# Mutations in a minibinder against bacterial dTTP/UTP pyrophosphatase

The target was bacterial dTTP/UTP pyrophosphatase.

Target sequence: MDLVLASASPRRREILQTAGIAFQVRPADVDESVEASETPEQYVERLAETKARAVWRAGEVTLGADTTVVVDGRILAKPEDAEEATAMLEMLSGRTHEVLTGYCLYDGSTARTGVERTLVRFLPLSAAEIAAYVASGEPFDKAGGYGVQGLASKFIDRIEGCYFNVVGLPAARIYGLLAEVGRDDGR

Starting binder sequence: RRPPDRRSERRALLFLKQGLRPRRRASRANQERIFWRNVRSLRRFLSPAEFRRIERAQAAPGGYERLRRFFERNIRRGFRAALDRLRAFLAR

The two are predicted to dock like this:
């Protein structure tokens, strides 16, 4: 199987590498605008499929993914500045929120799609803790203004579901889909 | 209308700013829908009369362009200052 990851994400590459899954990288360049009528689930699933289809070539199987943070039914994108990062962390503080990853495995005829949901619980954060974390610079390349693998790990006391989904790719789910593609291609 | 709350103000500012960002390849209609969703979420900071003026602006020809331009010019003044100017803008 010639698996192609339709993502430039270093975290998604690391997940696949660590799981021992062979792949190539071919990043997709697609419109990532949210449609006003979409739920967060519909959004990430659509983007994952769009990315997988956009880079597909004959003889390959492509993997698309899109990950977002959801609180109060709202998608939290990457913060552009310290004020946005602060607002996001204030919304997450002392609460459980959702991390959603849409995924798509596309073999040229069948798109196998879905959404993986993980619950993440933040401890209550003081203003000083938020300010120090924002000053670290870590929030600015991450949806929701935080990364589970770094300095914010000390703020998270519970994860319900797939940890790797919070990082950016639900490895066990993807592995199961790869097995399905292998069975269907067993000619 | 509740008294100002710094956290709810930062939250409102967050979504207003995100709705104003240039979006590569986004359709005009989708940008307008997102803009109006975010502006209408300001309801908790406005009187019923002020909010009805937003509803009329949404229905009026050119309303999107005028109000988007207003926010583009005023959003960096801080939430309270921008809101005070919005009230005056809506009153004509």

All structures and binding outcomes here were predicted from models of the interface, and none was measured.

## Tyrosine for Arg10, valine for Arg25

Tyrosine in place of the binder's Arg10, with valine in place of Arg25, greatly reduced predicted binding. Arg10, in helix 1, had formed a salt bridge with target Glu90, while Arg25, in the following loop, had rested against target Asp31. The variant could not be placed reliably, but removing positive charge beside acidic residues was a plausible cause.

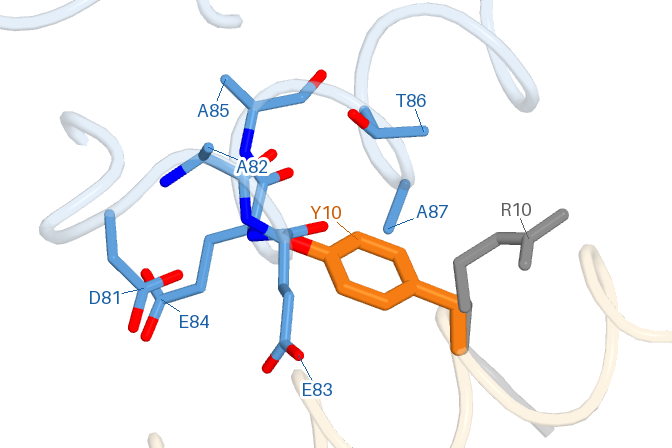
Tyrosine (orange) in place of Arg10 (gray), overlaid on the parent pose, with target residues Asp81 through Ala87 (blue). Dashes in these pictures mark polar contacts in a single prediction; the text counts only contacts that most of the models share.

## Phenylalanine for Leu14, glutamine for Arg24, threonine for Arg33

With phenylalanine in place of Leu14, glutamine in place of Arg24 and threonine in place of Arg33, the design was less likely to bind, by the model. Leu14 had fitted against target Glu84, Ala87 and Met88, and the arginines had paired with target Asp29 and Glu35, respectively. Crowding or lost salt bridges may have contributed, though no dependable pose emerged.

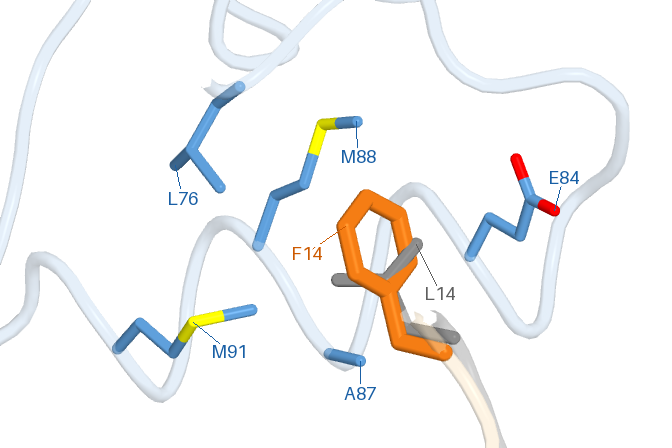
Phenylalanine in place of Leu14, with target Glu84, Ala87 and Met88.

## Tyrosine for Arg21, histidine for Arg25, lysine for Asn30

Tyrosine in place of Arg21, histidine in place of Arg25 and lysine in place of Asn30 were predicted to destabilize the complex severely. Arg21 had bridged target Glu80 and Glu84, Arg25 had touched target Asp31, and Asn30 in helix 2 had hydrogen-bonded to the target backbone at Val34 and Ala36. The new contacts were uncertain, but the added lysine apparently could not compensate for the loop's lost arginines.

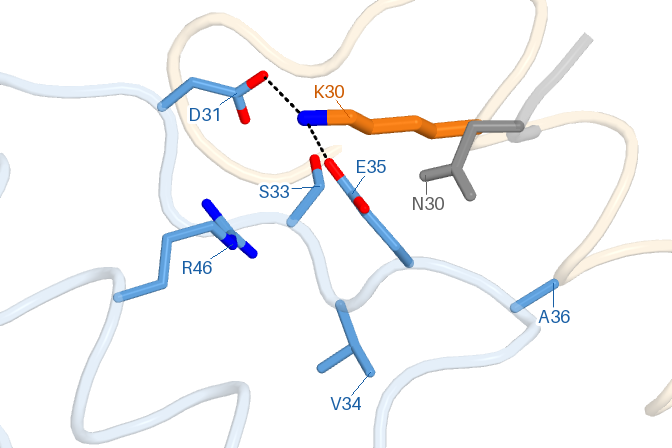
Lysine in place of Asn30, with target Ser33 through Ala36.

## Leucine for Arg23, methionine for Arg33, valine for Arg37

A variant with leucine in place of Arg23, methionine in place of Arg33 and valine in place of Arg37 had sharply reduced predicted binding and no reliable pose. Arg23 had only grazed target Ser33, Arg33 had paired with target Glu35, and Arg37 had lain near target Arg74. Any relief of like-charge repulsion there was seemingly outweighed by the cost of making these positions nonpolar.

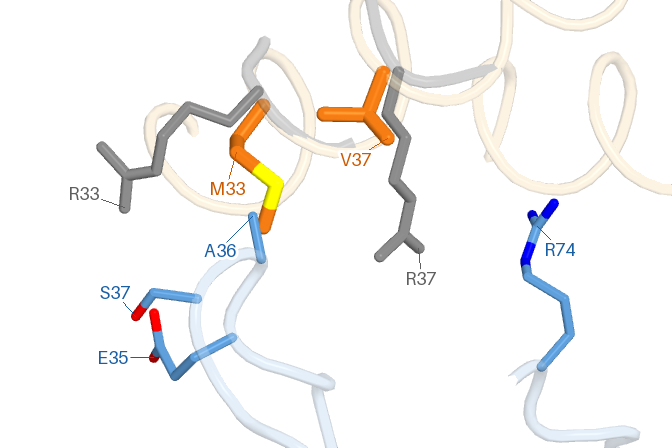
Methionine in place of Arg33 and valine in place of Arg37, overlaid on the parent pose, with target Glu35, Ala36 and Arg74.

## Glutamine for Phe15, methionine for Asn30

Glutamine in place of Phe15 and methionine in place of Asn30 were predicted to be highly damaging. The Phe15 ring had lain against target Arg74, Leu76 and Met91, a largely nonpolar surface that glutamine would probably cover poorly. Methionine, in turn, lacked the amide that suited Asn30 to the target backbone. The model left the new arrangement unresolved.

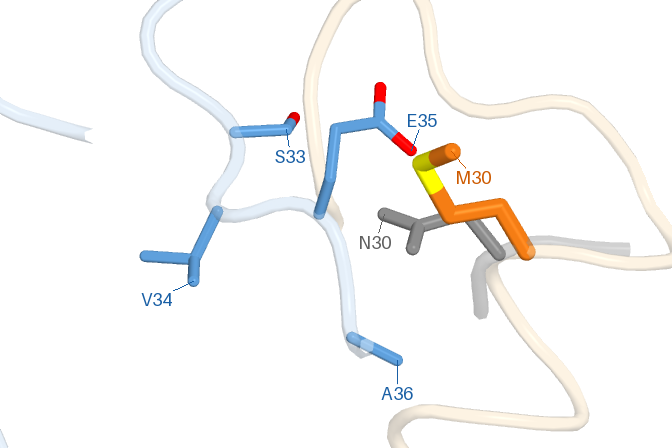
Methionine in place of Asn30, overlaid on the parent pose, with target Ser33 through Ala36.

## Tyrosine for Lys17, methionine for Ile34

Putting tyrosine in place of Lys17 and methionine in place of Ile34 made binding far less likely, by the model. Lys17 had formed salt bridges with target Asp81 and Glu84, and Ile34 had touched target Ala36. Losing the lysine's charge seemed the likelier cause, although the pose was uncertain and neither mutation was tried alone.

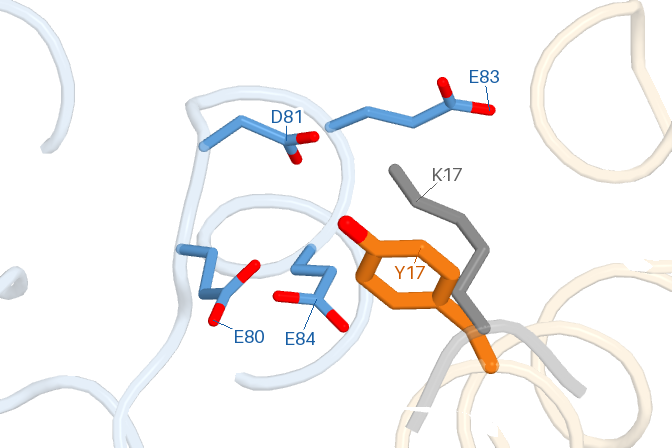
Tyrosine in place of Lys17, with target Glu80, Asp81, Glu83 and Glu84.

## Valine for Ile34, tyrosine for Phe79

Valine in place of Ile34 and tyrosine in place of Phe79 improved predicted binding. Valine kept the contact with target Ala36. In helix 5, where Phe79 had lacked a steady partner, tyrosine met target Glu83 through packing and a hydrogen bond involving backbone. Elsewhere, binder Lys17 gained a salt bridge to target Glu80, and binder Gln18 gained hydrogen bonds to the target backbone at Ile75 and Ala77. The added hydroxyl may have helped, but its effect was not isolated. Both mutations entered the parent sequence.

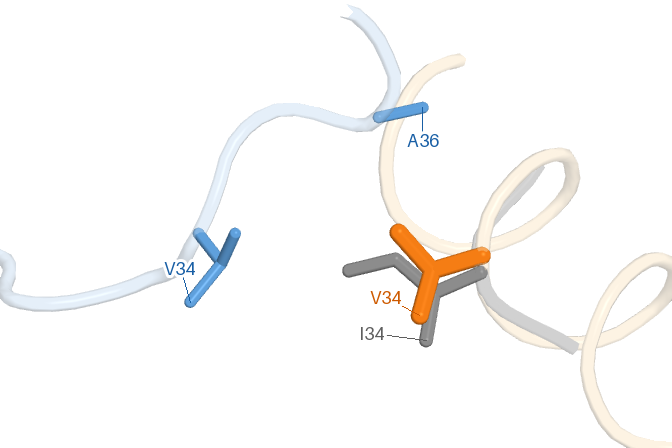
Valine in place of binder Ile34, with target Val34 and Ala36.

## Valine for Gln18, histidine for Arg23

With valine in place of Gln18 and histidine in place of Arg23, predicted binding was greatly reduced. Valine's side chain could not reproduce the hydrogen bonds from Gln18 to target Ile75 and Ala77, whereas Arg23 had merely brushed target Glu32. That suggested Gln18 was the larger loss, though no trustworthy pose was available to support it.

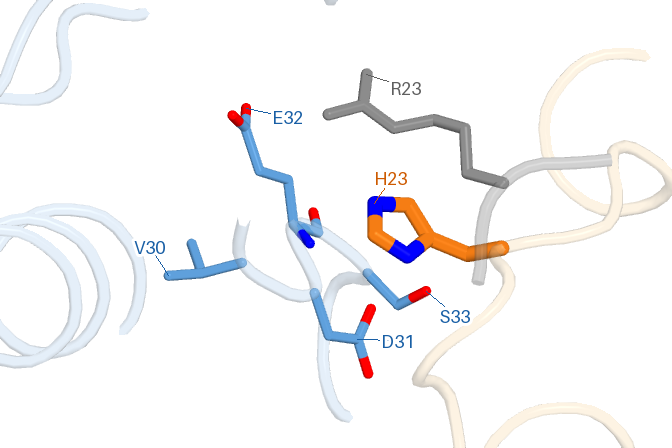
Histidine in place of Arg23, with target Val30 through Ser33.

## Lysine for Phe15, leucine for Ala26, glutamate for Val34

Lysine in place of Phe15, leucine in place of Ala26 and glutamate in place of binder Val34 were predicted to destabilize the complex strongly, leaving its geometry unclear. Ala26 had skimmed target Asp31 and Ser33. Phe15 had covered target Leu76 and Met91, and the valine had met target Ala36, so placing charges against these nonpolar side chains was probably costly.

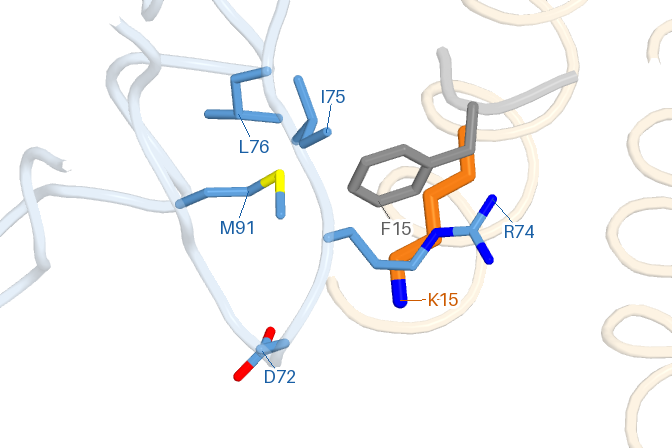
Lysine in place of Phe15, with target Arg74, Leu76 and Met91.

## Serine for Ala26, glutamate for Arg37, alanine for Arg69

Serine in place of Ala26, glutamate in place of Arg37 and alanine in place of Arg69 were predicted to be advantageous. Position 26 still only skimmed target Asp31 and Ser33, and position 69, in helix 4, had no steady contact before or after. Glu37 had none either, giving up a hydrogen bond to the target's Ala36 backbone but removing a positive charge near target Arg74.

Binder Arg23 now reached target Val34 and Tyr43, and binder Arg24 made a backbone-to-backbone hydrogen bond with target Glu32. Meanwhile, binder Arg7, Lys17 and Arg21 lost contacts with target Glu90, Glu80 and Lys78, respectively. Less repulsion and a better-seated loop may have explained the gain. All three mutations joined the parent sequence.

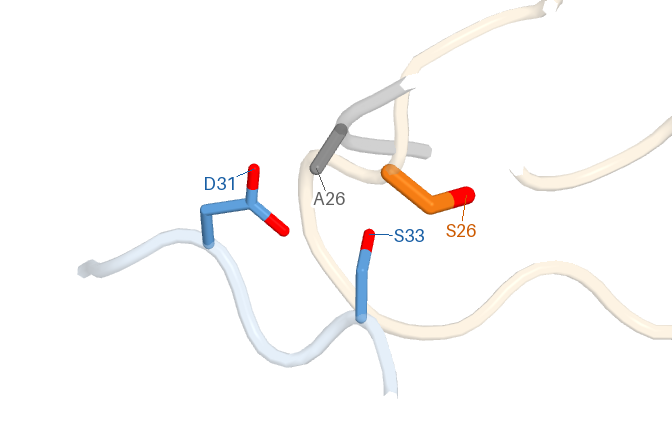
Serine in place of Ala26, with target Asp31 and Ser33.

## Isoleucine for Lys17, leucine for Arg23, glycine for Arg24

Isoleucine in place of Lys17, leucine in place of Arg23 and glycine in place of Arg24 left the design much less likely to bind, by the model, with no convincing placement. The new side chains could not supply the salt bridges from Lys17 to target Asp81 and Glu84, the hydrogen bond from Arg23 to target Tyr43, or the salt bridge from Arg24 to target Asp29. Glycine may also have loosened the loop.

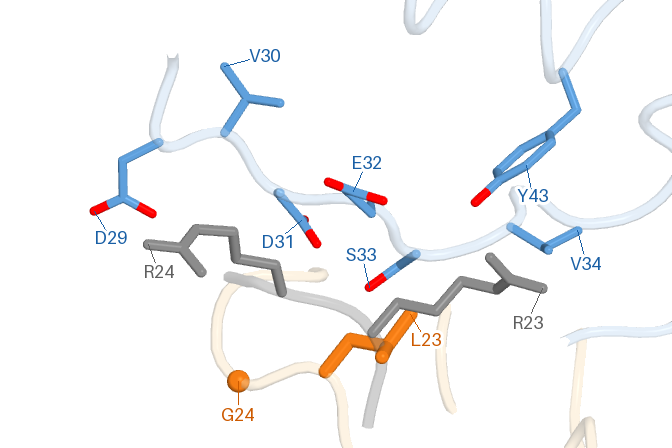
Leucine in place of Arg23 and glycine in place of Arg24, with target Asp29 through Val34 and Tyr43.

## Lysine for Arg23, histidine for Asn30, lysine for Tyr79

Combining lysine in place of Arg23, histidine in place of Asn30 and lysine in place of Tyr79 reduced predicted binding steeply. Lys23 lost the hydrogen bond to target Tyr43 and only grazed target Ser33, suggesting that charge alone could not replace arginine's broad guanidinium group. His30 lost the bond to the target's Val34 backbone, and Lys79 no longer held target Glu83. Binder Arg24 also lost its bonds to target Asp29 and Glu32, while binder Arg7 and Arg21 regained earlier contacts.

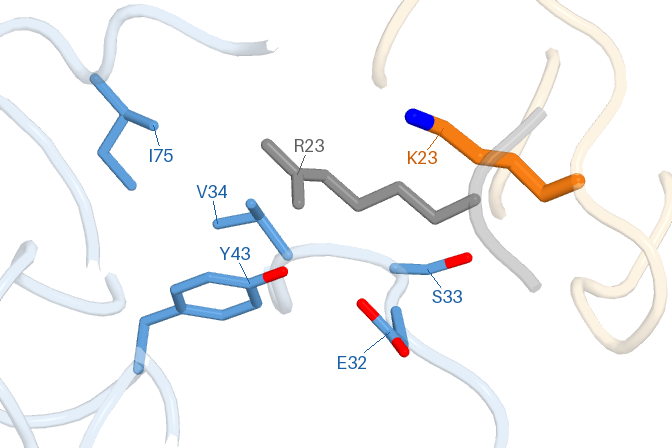
Lysine in place of Arg23, with target Glu32, Ser33, Val34 and Tyr43.

## Glutamine for Arg1, alanine for Arg7

Glutamine in place of Arg1 and alanine in place of Arg7 left predicted binding essentially unchanged. Neither position, at the N terminus or early in helix 1, steadily touched the target in the parent sequence or the variant. Positive charge therefore seemed dispensable where it had no partner. The mutations were not carried forward.

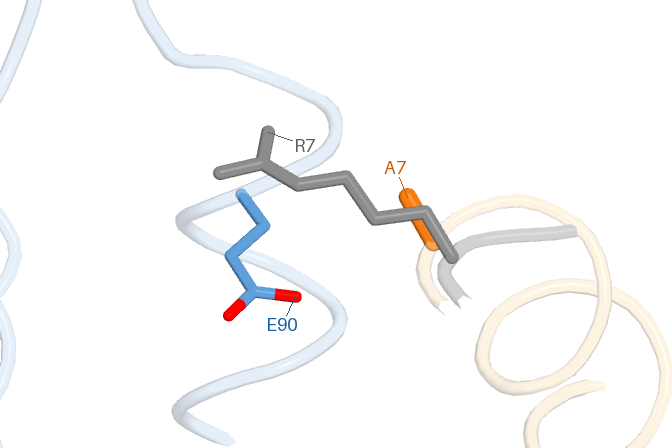
Alanine in place of Arg7, with target Glu90.

## Alanine for Leu14, glutamate for Lys17, methionine for Arg23

Alanine in place of Leu14, glutamate in place of Lys17 and methionine in place of Arg23 were predicted to be very damaging. No clear pose resulted, but each mutation had a plausible cost. Alanine offered less bulk against target Glu84 and Met88, glutamate could repel target Asp81 and Glu84, and methionine lacked arginine's hydrogen-bond donors for target Tyr43.

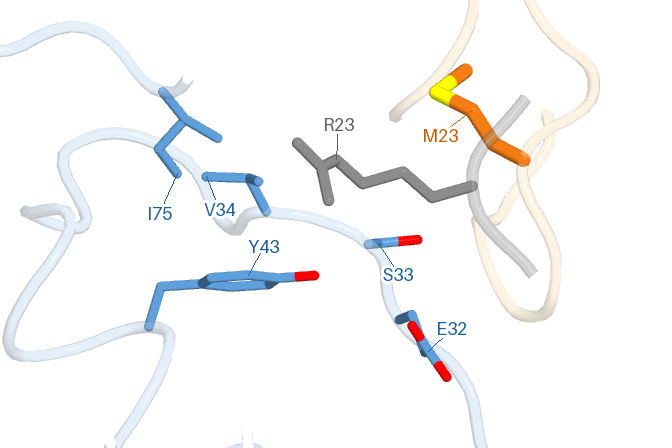
Methionine in place of Arg23, overlaid on the parent pose, with target Glu32 through Val34 and Tyr43.

## Leucine for Arg11, glycine for Arg23, histidine for Arg24

Together, leucine in place of Arg11, glycine in place of Arg23 and histidine in place of Arg24 were predicted to destabilize the complex greatly. Leu11 kept contact with target Met91, added target Asp72 and removed a like charge near target Arg95. However, Gly23 and His24 lost their hold on the target, binder Arg25 stopped packing against target Asp29, and binder Phe15 parted from target Met91. These losses apparently outweighed the contacts gained, including those with target Lys78 and Ala36.

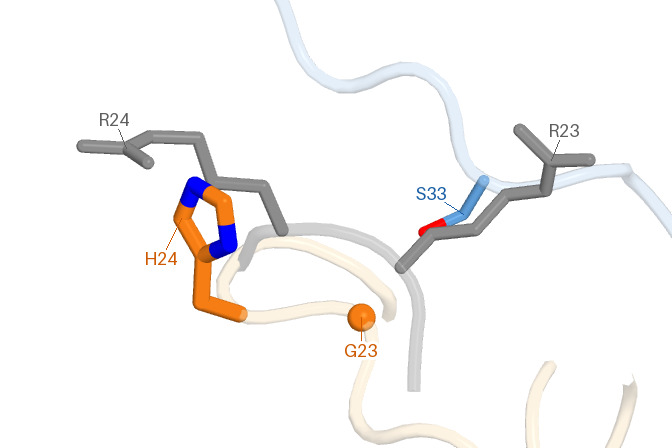
Glycine in place of Arg23 and histidine in place of Arg24, with the parent binder overlaid on the new pose and target Ser33 shown.

## The resulting design

The best design carried serine in place of Ala26, valine in place of Ile34, glutamate in place of Arg37, alanine in place of Arg69 and tyrosine in place of Phe79. Its predicted binding was much improved over the start, and its interface was modelled with confidence.

Final binder sequence: RRPPDRRSERRALLFLKQGLRPRRRSSRANQERVFWENVRSLRRFLSPAEFRRIERAQAAPGGYERLRAFFERNIRRGYRAALDRLRAFLAR

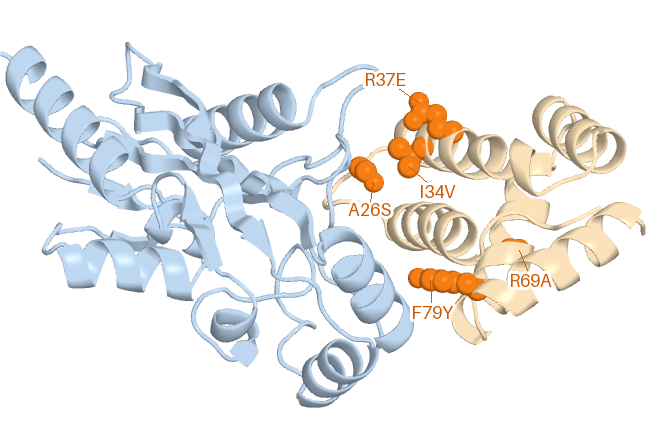
The final complex, with the target pale blue, the binder pale orange and side chains that differ from the start as orange spheres.

## What the predictions favored

The predictions favored positive side chains matched to the target's acidic ones: binder Arg10 with target Glu90, binder Lys17 and Arg21 with the target's Glu80 to Glu84 stretch, and binder Arg24 and Arg25 with target Asp29. They also favored nonpolar binder residues, Leu14 and Phe15, over target Leu76, Met88 and Met91. Hydrogen bonding completed the interface, with binder Gln18, Asn30 and Arg33 engaging the target backbone, and binder Arg23 and Tyr79 meeting target Tyr43 and Glu83.

Because mutations always came in groups, each positional preference remained an inference. With that limit, the predictions argued against removing or reversing paired charges, making binder position 15 polar, replacing the amides at positions 18 and 30, or exchanging the loop arginines, even for lysine at position 23. Unpaired arginines appeared expendable, and a positive charge at binder position 37, beside target Arg74, was possibly better avoided.